Designing an antibody against a heavy-metal-associated domain

The target is a heavy-metal-associated domain-containing protein from Promicromonospora: MRTTELYVNTGTCEHCRRALFTELSAVPGVWRVRIDATSGLVTFRTLSPVDRTRVETAVTDAGFEVRAWR

The starting antibody Fv, numbered sequentially along each chain: VH: EVQLVESGGGLVQPGGSLRLSCAASGFTFSDYYMHWVRQAPGKGLEWVGAIGVSSGRTNYADSVKGRFTISADTSKNTAYLQMNSLRAEDTAVYYCARDDEEIDSRFFGYWGQGTLVTVSS VL: DIQMTQSPSSLSASVGDRVTITCRASQVIDELLAWYQQKPGKAPKLLIYAADELESGVPSRFSGSGSGTDFTLTISSLQPEDFATYYCQQALGDPLTFGQGTKVEIK

All structures and binding outcomes here are computed predictions, not measurements.

1. Problem: Heavy Tyr33 lies against target Thr22, Glu23 and Ala26, hydrogen-bonding to Glu23, while light Leu32 touches target Trp31. What's your call on heavy Y33L with light L32V: keep, cut or indifferent? Solution: Indifferent; predicted binding is about flat, so the parent sequence stays. Leu33 loses Glu23, Val32 still touches Trp31, and heavy Arg106 gains a hydrogen bond to target Ser25's backbone. Gains and losses may cancel.

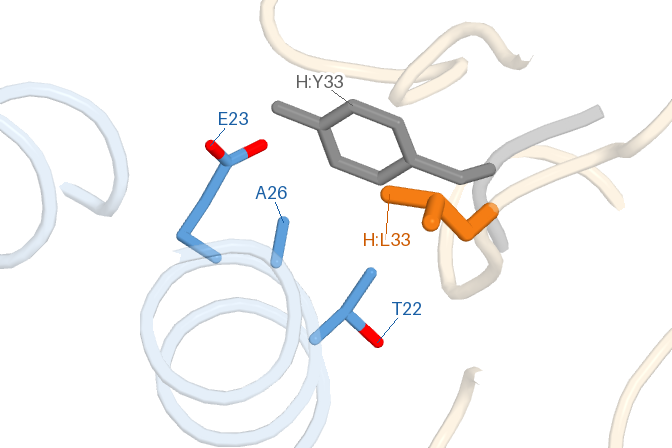
Heavy Y33L beside target Thr22, Glu23 and Ala26, with the old side chain gray, the new one orange and target residues blue. In every panel, a dashed line is a polar contact in that particular model; the text follows the consensus of the predictions, so the two can differ.

2. Problem: Heavy Ser55 hydrogen-bonds to target Glu23. Light Val28 and Leu92 touch target Leu47, Leu92 also bonds backbone to backbone with target Gly29, and light Asp94 grazes target Pro28. True or false: heavy S55G with light V28I, L92I and D94G would cost binding. Solution: True, predicted binding falls sharply. The variant has no reliable placement, so no single replacement can be blamed.

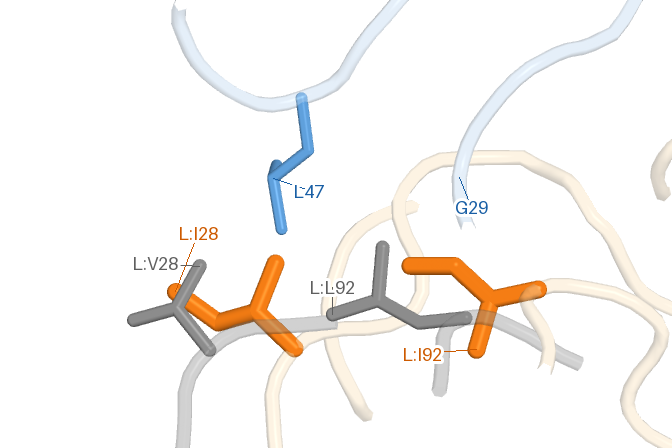
Light L92I and V28I near target Gly29 and Leu47.

3. Problem: Heavy Ser55 bonds to target Glu23, and light Asp30 rests on target Leu47. Could heavy S55H with light D30T boost affinity? Solution: No, the pair is predicted to reduce it. The modelled arrangement is too uncertain to show why.

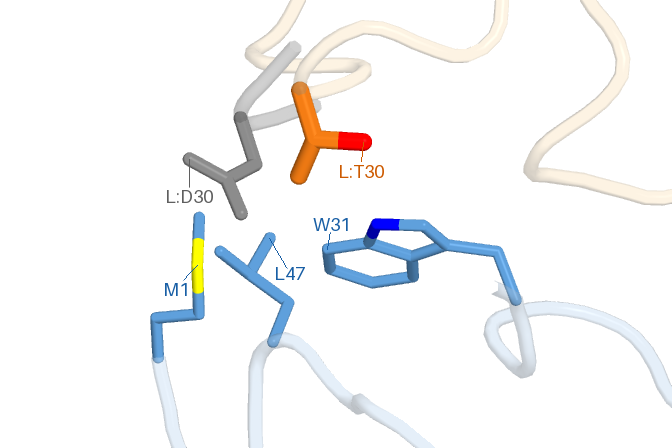
Light D30T near target Met1, Trp31 and Leu47.

4. Problem: Heavy Gly109, in CDR-H3, has no consistent target contact, and light Asp94 brushes target Pro28. Is the variant with heavy G109A and light D94E worse at binding than the parent sequence? Solution: Yes, far worse in the prediction. Both replacements are chemically modest, yet no dependable complex emerges to explain the loss.

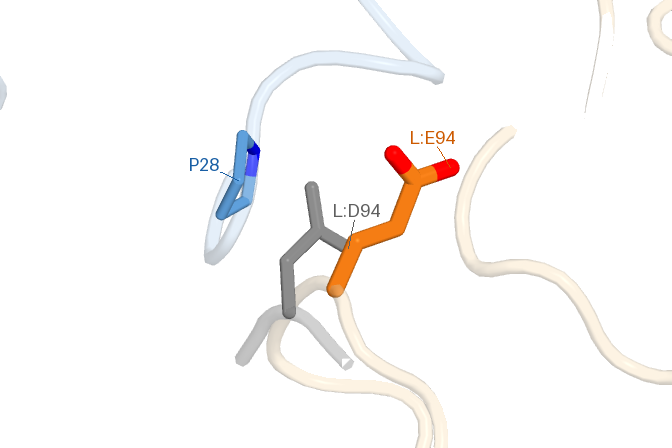
Light D94E near target Pro28, with the variant overlaid on the parent sequence's pose.

5. Problem: Heavy Glu101, in CDR-H3, only skims target Arg18. Keep, cut or indifferent on heavy E101L? Solution: Keep; predicted binding improves, making this the parent sequence. Leu101 settles against Phe21 and Thr22 on a target helix, and heavy Asp104 trades a hydrogen bond to target Arg32's backbone for a salt bridge with that residue. Leucine probably covers the helix's nonpolar surface better than a charged glutamate can.

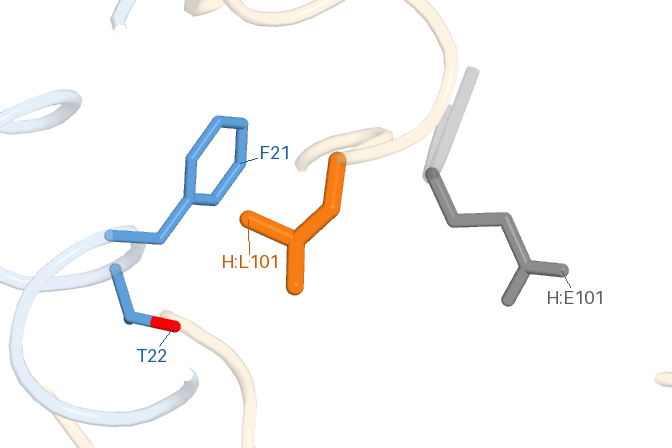
Heavy E101L beside target Phe21 and Thr22.

6. Problem: Heavy Tyr33 and Leu101 together cover target Phe21, Thr22, Glu23 and Ala26. Light Val28 and Asp30 touch target Leu47, and Asp30 also meets target Met1. True or false: heavy Y33H and L101D with light V28L and D30N would weaken binding. Solution: True, the predicted loss is large, and the pose becomes uncertain. Returning an acid to heavy position 101 may contribute, but the four replacements cannot be separated.

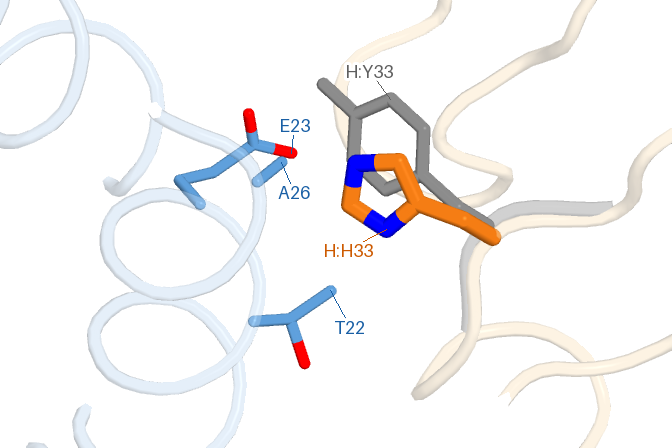
Heavy Y33H near target Thr22, Glu23 and Ala26, with the variant overlaid on the parent sequence's pose.

7. Problem: Light Leu32, in CDR-L1, leans on Trp31 in a target loop. Could light L32A raise affinity? Solution: Yes, it is predicted to, and it joins the parent sequence. Ala32 still touches Trp31, which now also meets heavy Phe107 and light Asp30, the latter with a hydrogen bond. Light Val28 and Asp30 let go of target Leu47. The smaller side chain seems to let its neighbors close around the tryptophan.

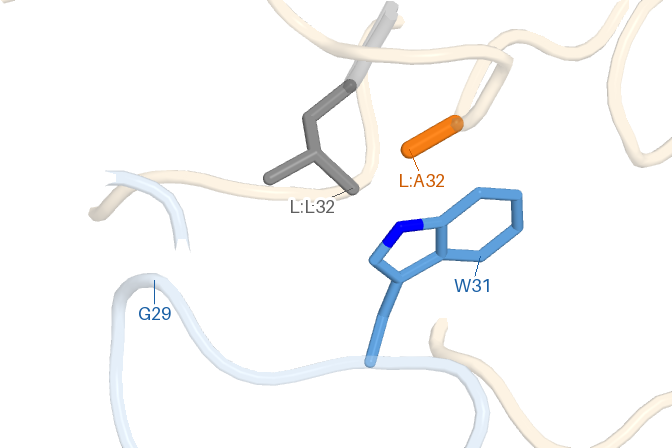
Light L32A beside target Gly29 and Trp31.

8. Problem: Heavy Ser55, in CDR-H2, hydrogen-bonds to target Glu23. Does the heavy S55N variant bind worse than the parent sequence? Solution: Yes, it is predicted to be worse. Asn55 keeps the hydrogen bond and heavy Asp104 gains contact with target Trp31, so the contacts do not explain the decline.

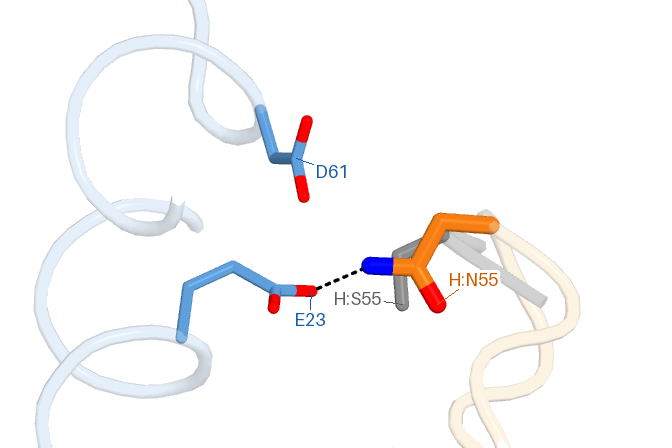
Heavy S55N near target Glu23 and Asp61.

9. Problem: Light Asp30 now touches target Met1, hydrogen-bonds to target Trp31 and forms a salt bridge with Arg45 on a target strand. Your call on light D30T alone: keep, cut or indifferent? Solution: Cut; predicted binding worsens greatly. Thr30 touches Met1 and target Leu47 but makes neither polar bond, and light Glu31 loses its hold on target Trp31 and Arg32. The negative charge probably anchors this loop.

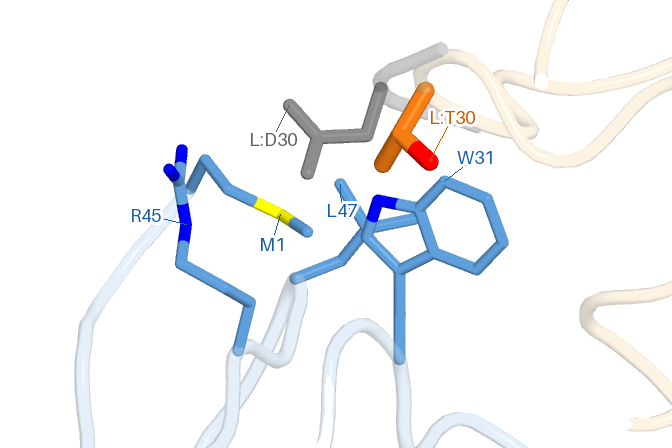
Light D30T among target Met1, Trp31, Arg45 and Leu47.

10. Problem: Heavy Tyr33, in CDR-H1, covers target Thr22, Glu23 and Ala26 and hydrogen-bonds to Glu23. True or false: heavy Y33H alone would cost binding. Solution: True, modelled binding drops. His33 touches the same residues without the hydrogen bond, perhaps because it is shorter. Leucine also lost that bond with no net penalty, but light L32V may have compensated there.

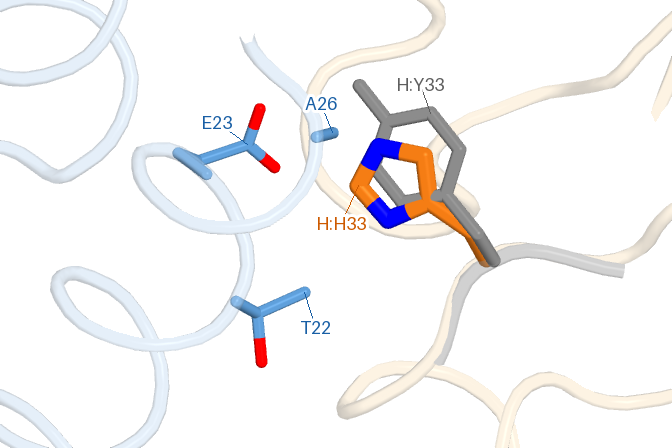
Heavy Y33H beside target Thr22, Glu23 and Ala26.

11. Problem: Light Asp30 touches target Met1 and makes polar bonds to target Trp31 and Arg45. Could light D30W boost affinity? Solution: No, a steep fall is predicted. Trp30 spreads across target Met1, Trp31, Arg45, Thr46 and Leu47 but forms neither bond, and light Glu31 again loses target Trp31 and Arg32. Extra surface apparently cannot replace the carboxylate.

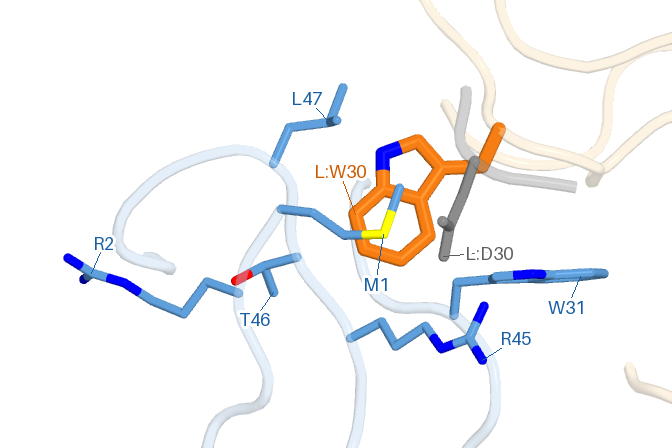
Light D30W among target Met1, Arg2, Trp31, Arg45, Thr46 and Leu47.

12. Problem: Light Glu31 lies against target Trp31 and forms a salt bridge with target Arg32. Is the light E31H variant a worse binder than the parent sequence? Solution: Yes, much worse as modelled. His31 keeps the tryptophan contact but loses the salt bridge, although heavy Asp104 regains its bond to Arg32's backbone. A mostly neutral histidine is probably a poor partner for arginine.

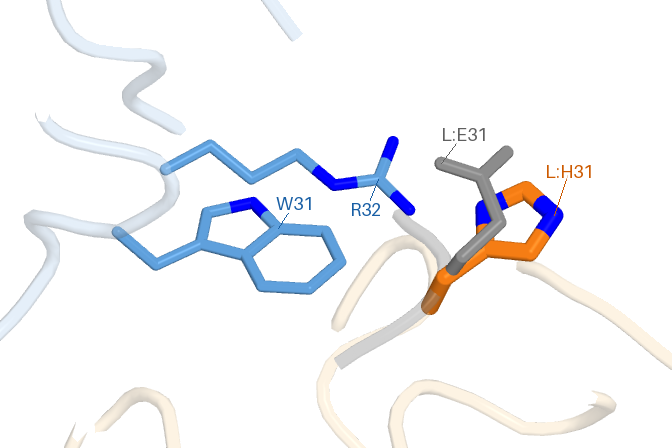
Light E31H beside target Trp31 and Arg32.

13. Problem: Heavy Asp104 now forms a salt bridge with target Arg34, heavy Asp99 and Gly109 have no regular target contacts, and light Asp94 touches target Pro28. Keep, cut or indifferent on heavy D99T, D104S and G109A with light D94E? Solution: Keep; predicted binding improves, and all four enter the parent sequence. Ser104 only grazes the target, Thr99 and Ala109 make no lasting contact with it, and Glu94 stays on Pro28. These contacts do not explain the gain. G109A and D94E fared badly in variant 4, so their effect seems to depend on the surrounding sequence.

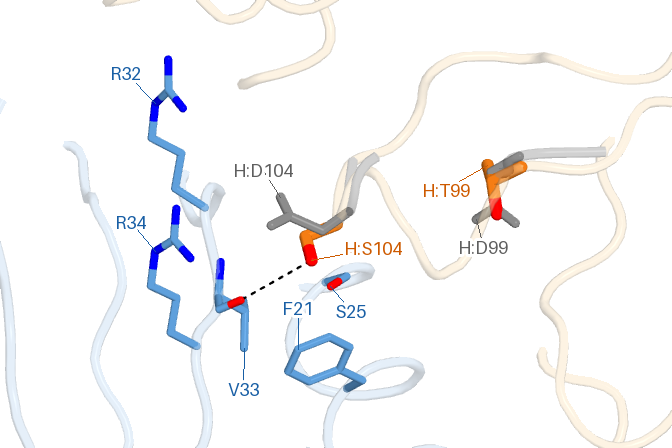
Heavy D104S and D99T, shown with target Phe21, Ser25, Arg32, Val33 and Arg34.

14. Problem: Heavy Ser55 bonds to target Glu23 and touches target Asp61, while light Pro95 has no stable target contact. True or false: heavy S55H with light P95S would cost binding. Solution: False; predicted binding rises, and both are carried forward. His55 keeps Ser55's contacts and also presses against Glu23, while Ser95 stays clear of the target. Heavy Glu102 takes over a salt bridge to target Arg18 from heavy Asp31, and heavy Arg57 no longer crowds the similarly charged target Arg54. Histidine may suit this acidic patch, but it is never tested alone and was part of the weaker variant 3.

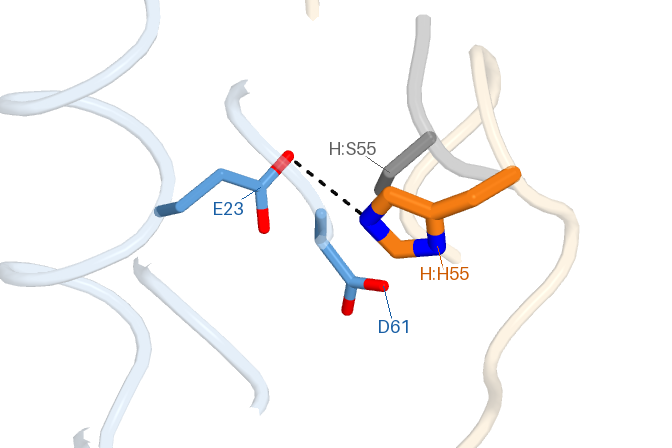
Heavy S55H beside target Glu23 and Asp61.

15. Problem: Heavy Glu102 pairs with target Arg18, heavy Ile103 brushes target Phe21, and heavy Arg106 touches target Pro28 and bonds to target Ala26's backbone. Light Leu92 contacts target Met1, Gly29 and Leu47. Could heavy E102D, I103D and R106H with light L92W boost affinity? Solution: No, predicted binding falls heavily and no trustworthy pose remains. Several contacts are disturbed at once, leaving the cause unresolved.

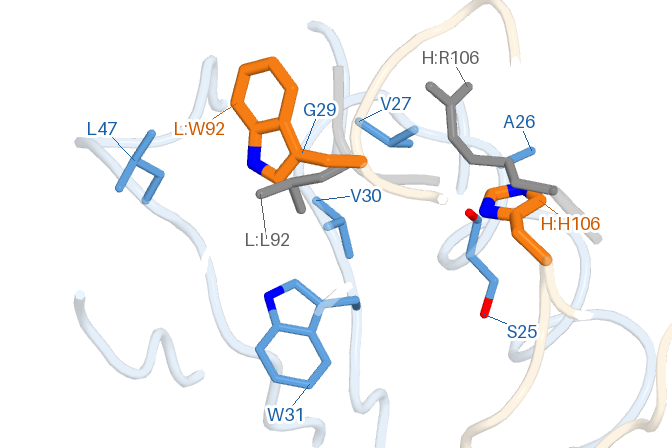
Light L92W and heavy R106H, shown with target Ser25, Ala26, Val27, Gly29, Val30, Trp31 and Leu47.

Variant 14 is the best design overall, with a confidently modelled interface and far better predicted binding than the start: VH: EVQLVESGGGLVQPGGSLRLSCAASGFTFSDYYMHWVRQAPGKGLEWVGAIGVSHGRTNYADSVKGRFTISADTSKNTAYLQMNSLRAEDTAVYYCARTDLEISSRFFAYWGQGTLVTVSS VL: DIQMTQSPSSLSASVGDRVTITCRASQVIDEALAWYQQKPGKAPKLLIYAADELESGVPSRFSGSGSGTDFTLTISSLQPEDFATYYCQQALGESLTFGQGTKVEIK

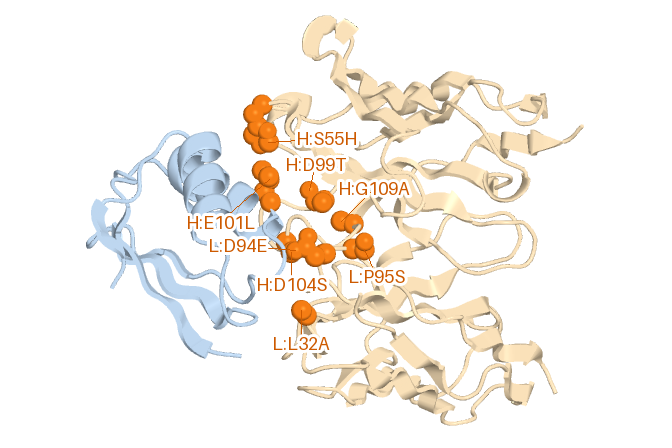
The whole final complex, with the target pale blue, the binder pale orange and side chains that differ from the start as orange spheres.

What does this target want? The predictions favor acids at light positions 30 and 31, facing target Arg45 and Arg32, and a small alanine at light 32 that leaves room around target Trp31. On the target's helical face, they favor hydrophobic leucine at heavy 101 and tyrosine at heavy 33, whose hydroxyl can reach target Glu23.

Other features of the final model are less directly tested. Heavy His55 bonds to target Glu23, heavy Ser105 and Arg106 bond to the target backbone, and light Leu92 holds target Gly29. Heavy Arg57, heavy Glu102 and light Glu94 form salt bridges with target Asp61, Arg18 and Arg54, respectively.

The predictions argue against histidine at heavy 33, asparagine at heavy 55 and, above all, giving up either acid at light 30 and 31, even for a side chain that touches more of the target.